Client: The target is the Ig-like V-type domain of human CEACAM5: KLTIESTPFNVAEGKEVLLLVHNLPQHLFGYSWYKGERVDGNRQIIGYVIGTQQATPGPAYSGREIIYPNASLLIQNIIQNDTGFYTLHVIKSDLVNEEATGQFRVYPEL

The starting antibody Fv, numbered sequentially along each chain, is: VH: EVQLVQSGAEVKKPGASVKVSCKASGYLSSRDFMHWVRQAPGQGLEWIGGILLGDGKTKYRQKFQGRVTMTADTSTSTVYMELSSLRSEDTAVYYCARRHLFPSPYVSPDEKFVWGQGTLVTVSS VL: DVQVTQSPSSLSASVGDRVTITCRSSQSLLEVSNVDALSWYLHKPGKAPQLLIYEASNRASGVPDRFSGSGSGTDFTLTISSLQPEDFATYYCMQHYRLPLTFGQGTKVEIK

This is the structural model for those sequences.
Amino acid sequence: KLTIESTPFNVAEGKEVLLLVHNLPQHLFGYSWYKGERVDGNRQIIGYVIGTQQATPGPAYSGREIIYPNASLLIQNIIQNDTGFYTLHVIKSDLVNEEATGQFRVYPEL
Amino acid sequence: EVQLVQSGAEVKKPGASVKVSCKASGYLSSRDFMHWVRQAPGQGLEWIGGILLGDGKTKYRQKFQGRVTMTADTSTSTVYMELSSLRSEDTAVYYCARRHLFPSPYVSPDEKFVWGQGTLVTVSS
Amino acid sequence: DVQVTQSPSSLSASVGDRVTITCRSSQSLLEVSNVDALSWYLHKPGKAPQLLIYEASNRASGVPDRFSGSGSGTDFTLTISSLQPEDFATYYCMQHYRLPLTFGQGTKVEIK
């Protein structure tokens, strides 16, 4: 089952978090990340087509996100507003959709 | 808004090949998937296959595997479907239909599929 | 493959009649996003299929209120509340849950 693990879950402001993808299906056309608990095209962060290796930033892209070939999403220079949910949408080569949601919380450093 | 305009009607003999084009009036992205569907006289609609525009990766329905080839020219926003070894039962109207791969900004769910006007291909001796 | 079966194959009706067409899928079409990947199309000879209902129950832009869709999972219904002269056509359900795309065999609505 497709799942997202936040590493770490509690992340200090100014640091980074990896949204690590587990059990990514093998035969994909592509995937896309969205801010929030739901897939909403107006909150797209990055879309990625595997065969072209081309990433396309969306409206929620901040310039601090890095996407990896295994679909994991790194967010650098974390700010308080980054707290919340992130949803990965995956399109398999038979066009079946899979989704998983991860989350993390930002805290200020002491 | 994308509109899909297909090439004109064709008459072919059995054993020949036909190549139907589907040109977008608007912008097609590497993230679009182009379906091909046909309807023979008195029959229902039947999916033939499709192509992902970005990398040219294709999926064909098993009954057409070996006889169909789909290609894309992203510089002209045009997709082609070629069907070889034509038989009389291949007489049909052939449609292209564009589907967005991902939910994207400013795209309504009812715009997920956009259809071309159809191309009549007649196979007769 | 996902099989989709429509009923009836044809019907005769008069202007003003209520028409009901059903579509049954061999497997659930409910996606992980909790919407059904089932669309209803109107098709007239020489024209592209016209989308009527998307996601089982949502009327497409510009489609008259007399068209409605209902159902979820495997059983779906298209209803035309008061048939108009322009509604005499063939109607298809289409599943787009997975490839291959599959269509019901069609329902031809003819003038009585």

Consultant: The structures and outcomes I describe are computed predictions, plausible but unconfirmed by measurement.

Client: The first candidate is VH R31S/K59E. VH Arg31 touches target Val49 and hydrogen-bonds to Thr56, while VH Lys59 rests against target Ser93.

Consultant: It ranks level with the start, which remains the parent sequence. Both new side chains only graze the target, so the old contacts seem dispensable.

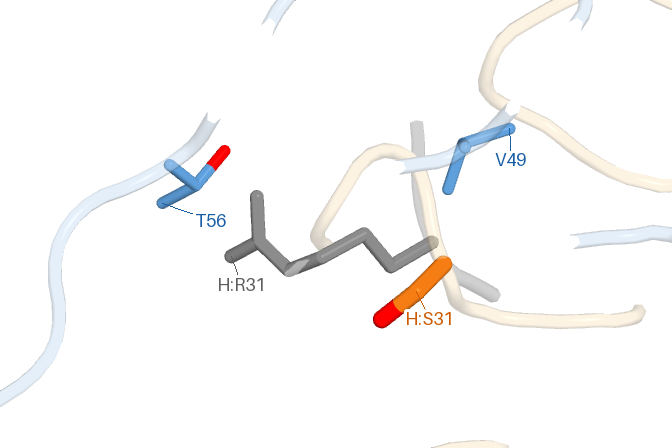
VH R31S is shown beside target Val49 and Thr56, with the old side chain gray, the new one orange and target residues blue. The close-ups each come from a single predicted structure, whose polar contacts are dashed; only those that persist from model to model count as bonds in the text.

Client: What about VL Y97R? That tyrosine brushes target Leu95 and Val96.

Consultant: It scores below the parent sequence. Arginine makes similarly faint contacts, while VH Arg31 loses target Thr56 and VH Leu101 loses target Ile91. The local contacts don't explain the drop.

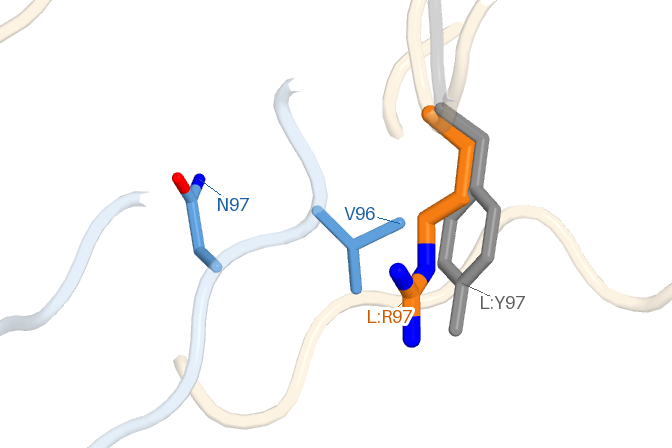
VL Y97R is shown with target Val96 and Asn97.

Client: And VH R31F/K57E? The arginine meets target Val49 and Thr56, and the lysine lies against target Phe29.

Consultant: This is a better predicted binder and becomes the parent sequence. VH Phe31 covers target Gly47, Tyr48 and Val49, and VH Glu57 still meets target Phe29. A flat ring may suit the strand surface that glycine leaves open, though either change could be responsible.

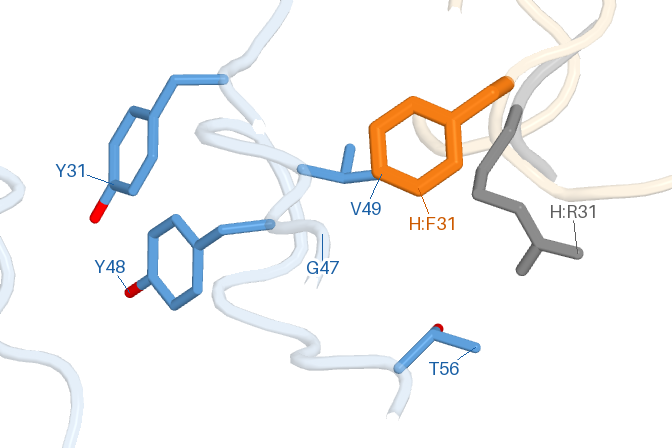
VH R31F appears with target Gly47, Tyr48, Val49 and Thr56.

Client: Next is VH F102M/P103K with VL R98V. The phenylalanine contacts target Gly30, Tyr31, Ser32, His89 and Ile91; the proline, target Tyr34 and Val39; the arginine, target Val96.

Consultant: It ranks far worse. VH Met102 reaches only target Ser32 and Gly47, although VH Lys103 keeps a backbone hydrogen bond to target Tyr34 and VL Val98 touches target Asp94 and Val96. Losing the broad aromatic contact is a plausible cause, but it isn't isolated.

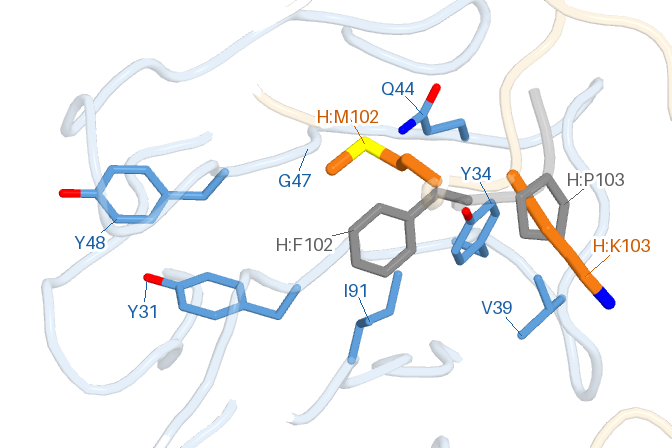
VH F102M/P103K is drawn with target Tyr31, Tyr34, Val39, Gly47 and Ile91.

Client: How does VH P105A fare? The proline leans on target Pro59.

Consultant: The ranking hardly moves, so the parent sequence stays. Alanine trades that contact for a backbone hydrogen bond with target Gly41, perhaps an even exchange.

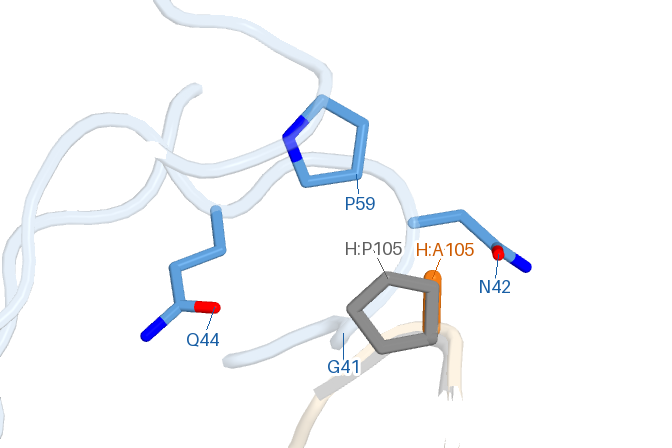
VH P105A is shown with target Gly41 and Pro59.

Client: Consider VH F31R/R99E with VL E31Q. The phenylalanine covers target Gly47 to Val49, the arginine touches target Leu95, and the glutamate hydrogen-bonds to target Asn97.

Consultant: It scores about the same and isn't kept. VH Arg31 returns to target Val49 and Thr56, VH Glu99 skims target Leu95, and VL Gln31 preserves the hydrogen bond. This cautions against crediting VH Phe31 alone for the earlier gain.

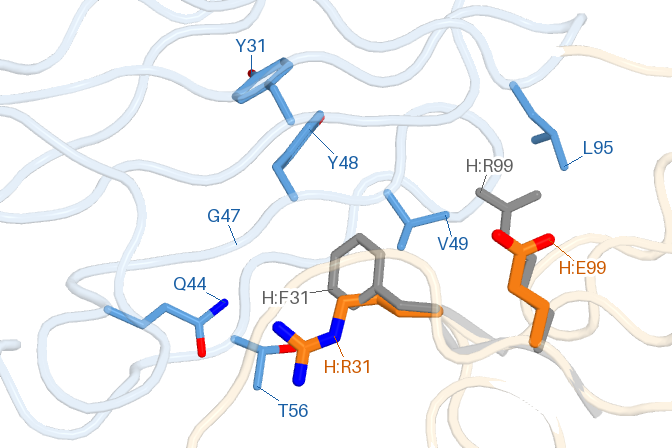
VH F31R/R99E appears with target Val49, Thr56 and Leu95.

Client: What of VH H35M/P105Y? The histidine grazes target Leu95, and the proline meets target Pro59.

Consultant: That ranks slightly worse. VH Tyr105 touches target Asn42 and Pro59 and bonds to the Gly41 backbone, but VH Met35 has no lasting contact and VH Leu101 loses target Ile91. The losses may just outweigh the gains.

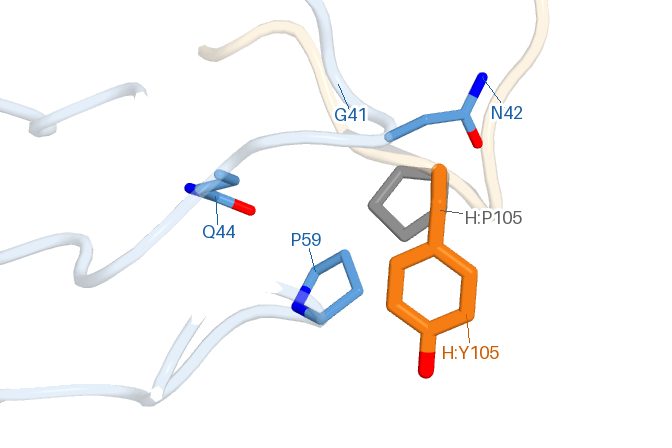
VH P105Y is drawn with target Gly41, Asn42 and Pro59.

Client: Now VH F33A/V107I with VL Y97R. The phenylalanine touches target Phe29, the valine has no regular partner, and the tyrosine rests on target Val96.

Consultant: Together they are predicted to destabilize the complex. Neither new VH residue holds a target contact, VL Arg97 makes only faint ones, and VH Glu57 loses target Phe29. Removing an aromatic partner of that ring may contribute.

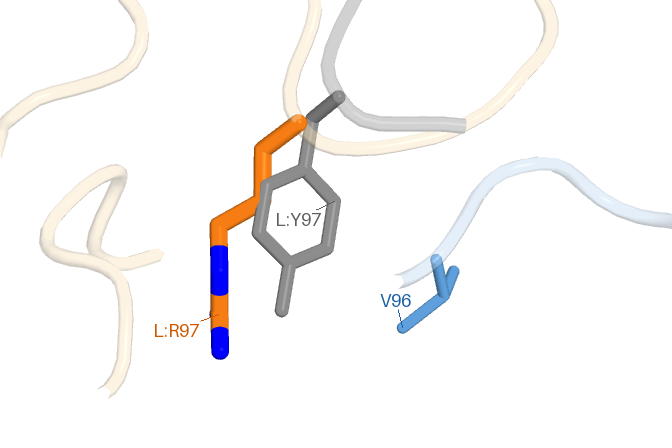
VL Y97R is shown beside target Val96.

Client: And VL Y97R alone, replacing the tyrosine on target Val96 in this parent sequence?

Consultant: Here it is roughly a tie, and isn't adopted. Arginine merely brushes target Leu95 and Val96. Its cost apparently depends on the background, which points toward the VH changes in the previous candidate.

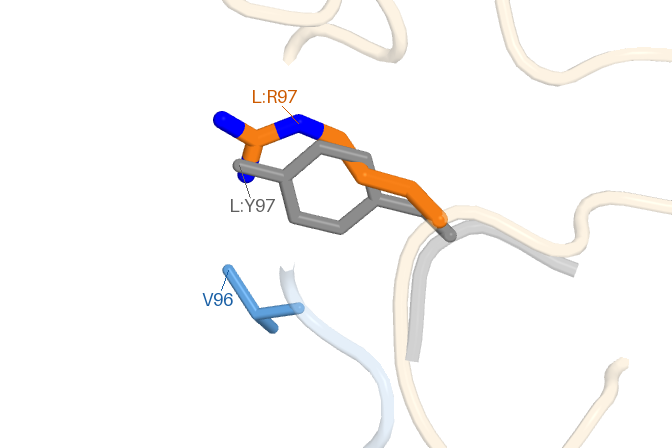
VL Y97R appears with target Val96.

Client: Take VH K59H/F102K with VL R98I. The lysine touches target Phe29 and Ser93; the phenylalanine, target Gly30 to Ser32, His89 and Ile91; the arginine, target Val96.

Consultant: It is a far poorer predicted binder. VH His59 hydrogen-bonds to the target Ser93 backbone and VL Ile98 meets target Asp94 and Val96, but VH Lys102 leaves the ring's site to bond with target Gln44. A flexible, charged chain probably cannot replace that packing, though the other changes may share the blame.

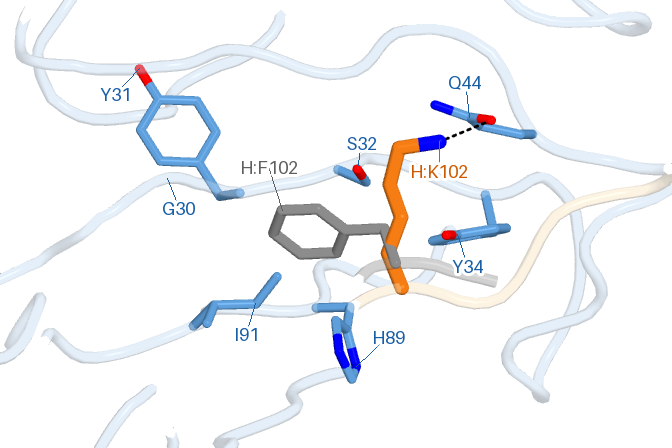
VH F102K is drawn with target Tyr31, Gln44, His89 and Ile91.

Client: What does VH L52F do? The leucine sits against target Phe29.

Consultant: It is predicted to stabilize the complex and joins the parent sequence. Phenylalanine keeps target Phe29 and also reaches Val49, so the larger ring likely bridges the two hydrophobic side chains.

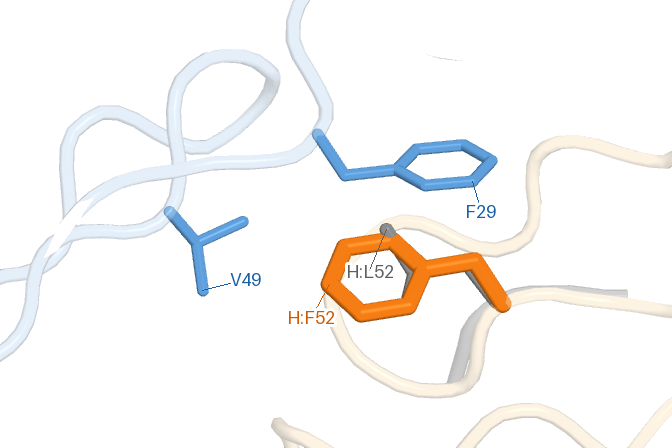
VH L52F is shown with target Phe29 and Val49.

Client: How about VH S30F/D55N? The serine skims target Val49, and the aspartate lies on target Gly51.

Consultant: The pair scores below the parent sequence. VH Phe30 meets target Thr52, and VH Asn55 keeps target Gly51. These contacts offer no clear explanation.

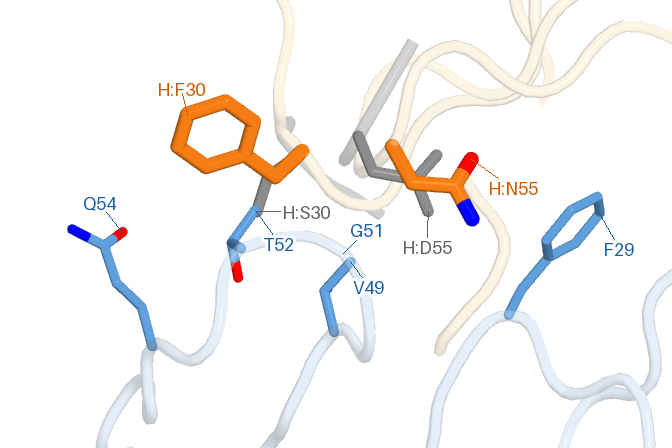
VH S30F/D55N appears with target Val49, Gly51 and Thr52.

Client: Next is VH L101Y/P103V with VL Y97M. The leucine touches target Ile91 and Leu95; the proline, target Tyr34 and Val39; the tyrosine, target Val96.

Consultant: This ranks far worse. VH Tyr101 keeps the leucine's partners, but VH Val103 shifts toward target Asp40 and Gly41, losing the bond to Tyr34. VL Met97 makes only light contact, and VH Phe52 loses target Val49. Extra bulk at VH 101 may be displacing its neighbours.

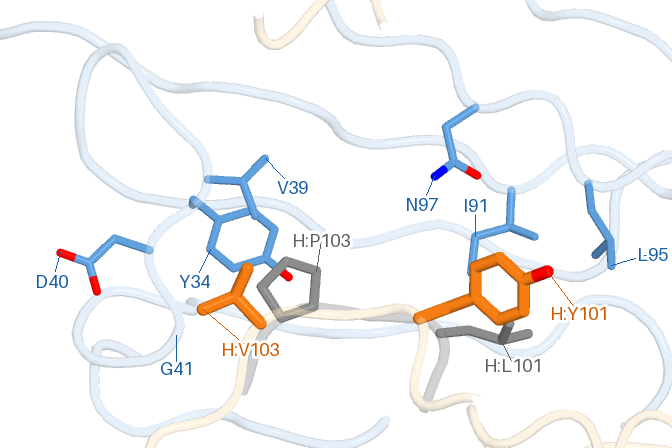
VH L101Y/P103V is drawn with target Tyr34, Val39, Ile91 and Leu95.

Client: And VL V32P? The valine lies along target Glu98 and Glu99.

Consultant: Predicted binding is essentially unchanged, so valine stays. Proline keeps both contacts and adds target Asn97, suggesting that either compact side chain fits.

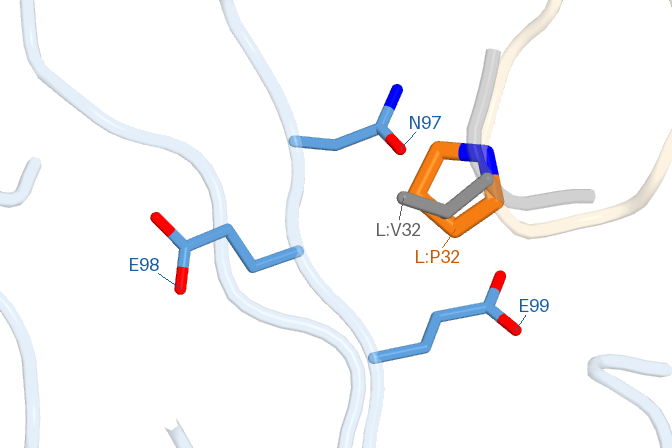
VL V32P is shown with target Asn97, Glu98 and Glu99.

Client: What about VH F31Y/L101W? The phenylalanine now touches target Gly47, Val49 and Thr56, and the leucine target Ile91 and Leu95.

Consultant: It scores far below the parent sequence. VH Tyr31 loses target Thr56. VH Trp101 extends to target Phe29, while VH Phe33 and VH Glu57 lose it. Crowding at VH 101 is again plausible, though never tested alone.

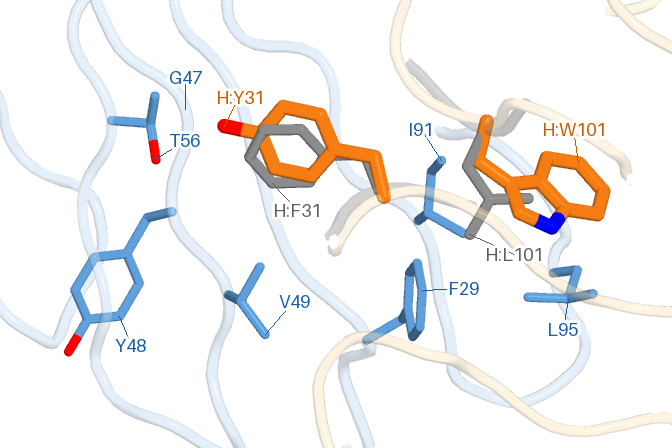
VH F31Y/L101W appears with target Phe29, Val49, Ile91 and Leu95.

Client: Consider VH R99Y/P103V. The arginine meets target Leu95, and the proline touches target Val39 and bonds through its backbone to Tyr34.

Consultant: The result is a slightly poorer predicted binder. Both new residues keep those interactions, but VH Phe33 and VH Leu101 lose target Leu95, a possible cause. The mild drop suggests that VH P103V alone doesn't account for the earlier large one.

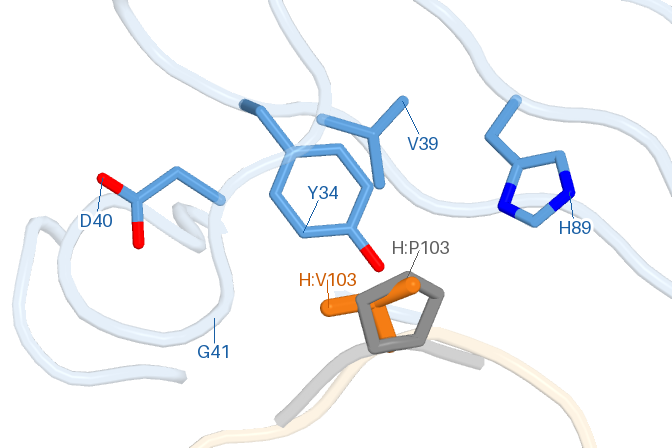
VH P103V is drawn with target Tyr34, Val39 and Asp40.

Client: And VH S30I/R99H/P105A? The serine grazes target Val49, the arginine touches target Leu95, and the proline meets target Gly41, Asn42 and Pro59.

Consultant: It scores slightly above the parent sequence and replaces it. VH Ile30 settles against target Val49 and Gln54, VH His99 only brushes target Leu95, and VH Ala105 bonds to the target Gly41 backbone. The isoleucine's nonpolar contact may help, but its share is uncertain.

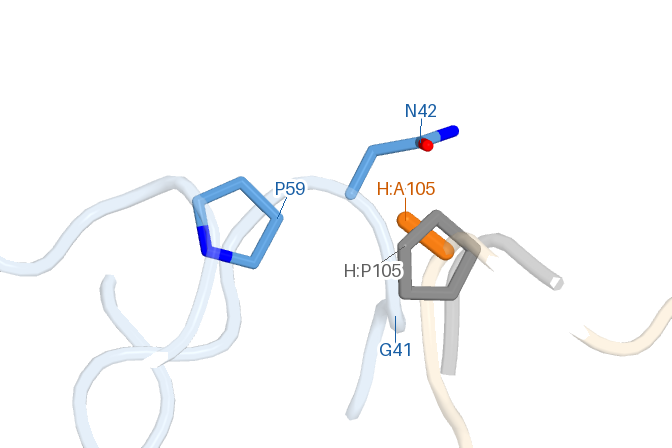
VH P105A is shown with target Gly41, Asn42 and Pro59.

Client: Which sequence ranks best overall?

Consultant: The one carrying VH S30I/R31F/L52F/K57E/R99H/P105A, which ranks far better than the start: VH: EVQLVQSGAEVKKPGASVKVSCKASGYLSIFDFMHWVRQAPGQGLEWIGGIFLGDGETKYRQKFQGRVTMTADTSTSTVYMELSSLRSEDTAVYYCARHHLFPSAYVSPDEKFVWGQGTLVTVSS VL: DVQVTQSPSSLSASVGDRVTITCRSSQSLLEVSNVDALSWYLHKPGKAPQLLIYEASNRASGVPDRFSGSGSGTDFTLTISSLQPEDFATYYCMQHYRLPLTFGQGTKVEIK

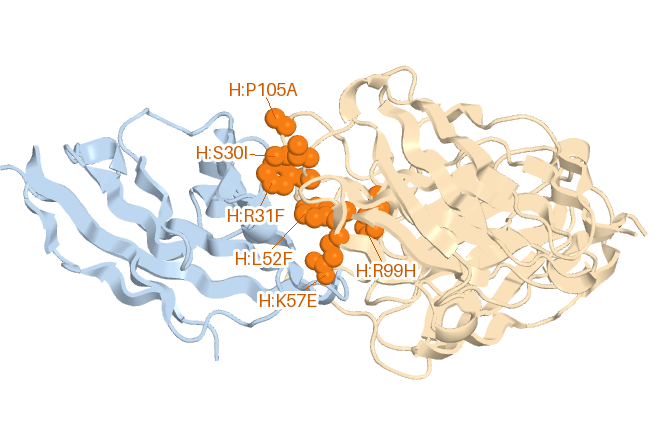
The final complex shows the target in pale blue and the binder in pale orange, with side chains that differ from the start as orange spheres.

Client: So what does this target want from a binder?

Consultant: The predictions favor nonpolar coverage of target Phe29, Val49, Ile91 and Leu95. Phenylalanine at VH 52 has the clearest support. Combined changes also point to phenylalanine at VH 33 and VH 102, leucine at VH 101 and, more tentatively, VH Phe31 and VH Ile30.

Around that patch, the modelled complex has backbone hydrogen bonds from VH Pro103 to target Tyr34, VH Ala105 to target Gly41, and VL Leu99 to target Asp94, which also forms a salt bridge with VL Arg98. VH 105 and VL 32 tolerate compact alternatives.

The predictions argue most against replacing the ring at VH 102 with a flexible chain or putting a bulky aromatic at VH 101. Every candidate doing either ranks far worse, although each carries other changes too.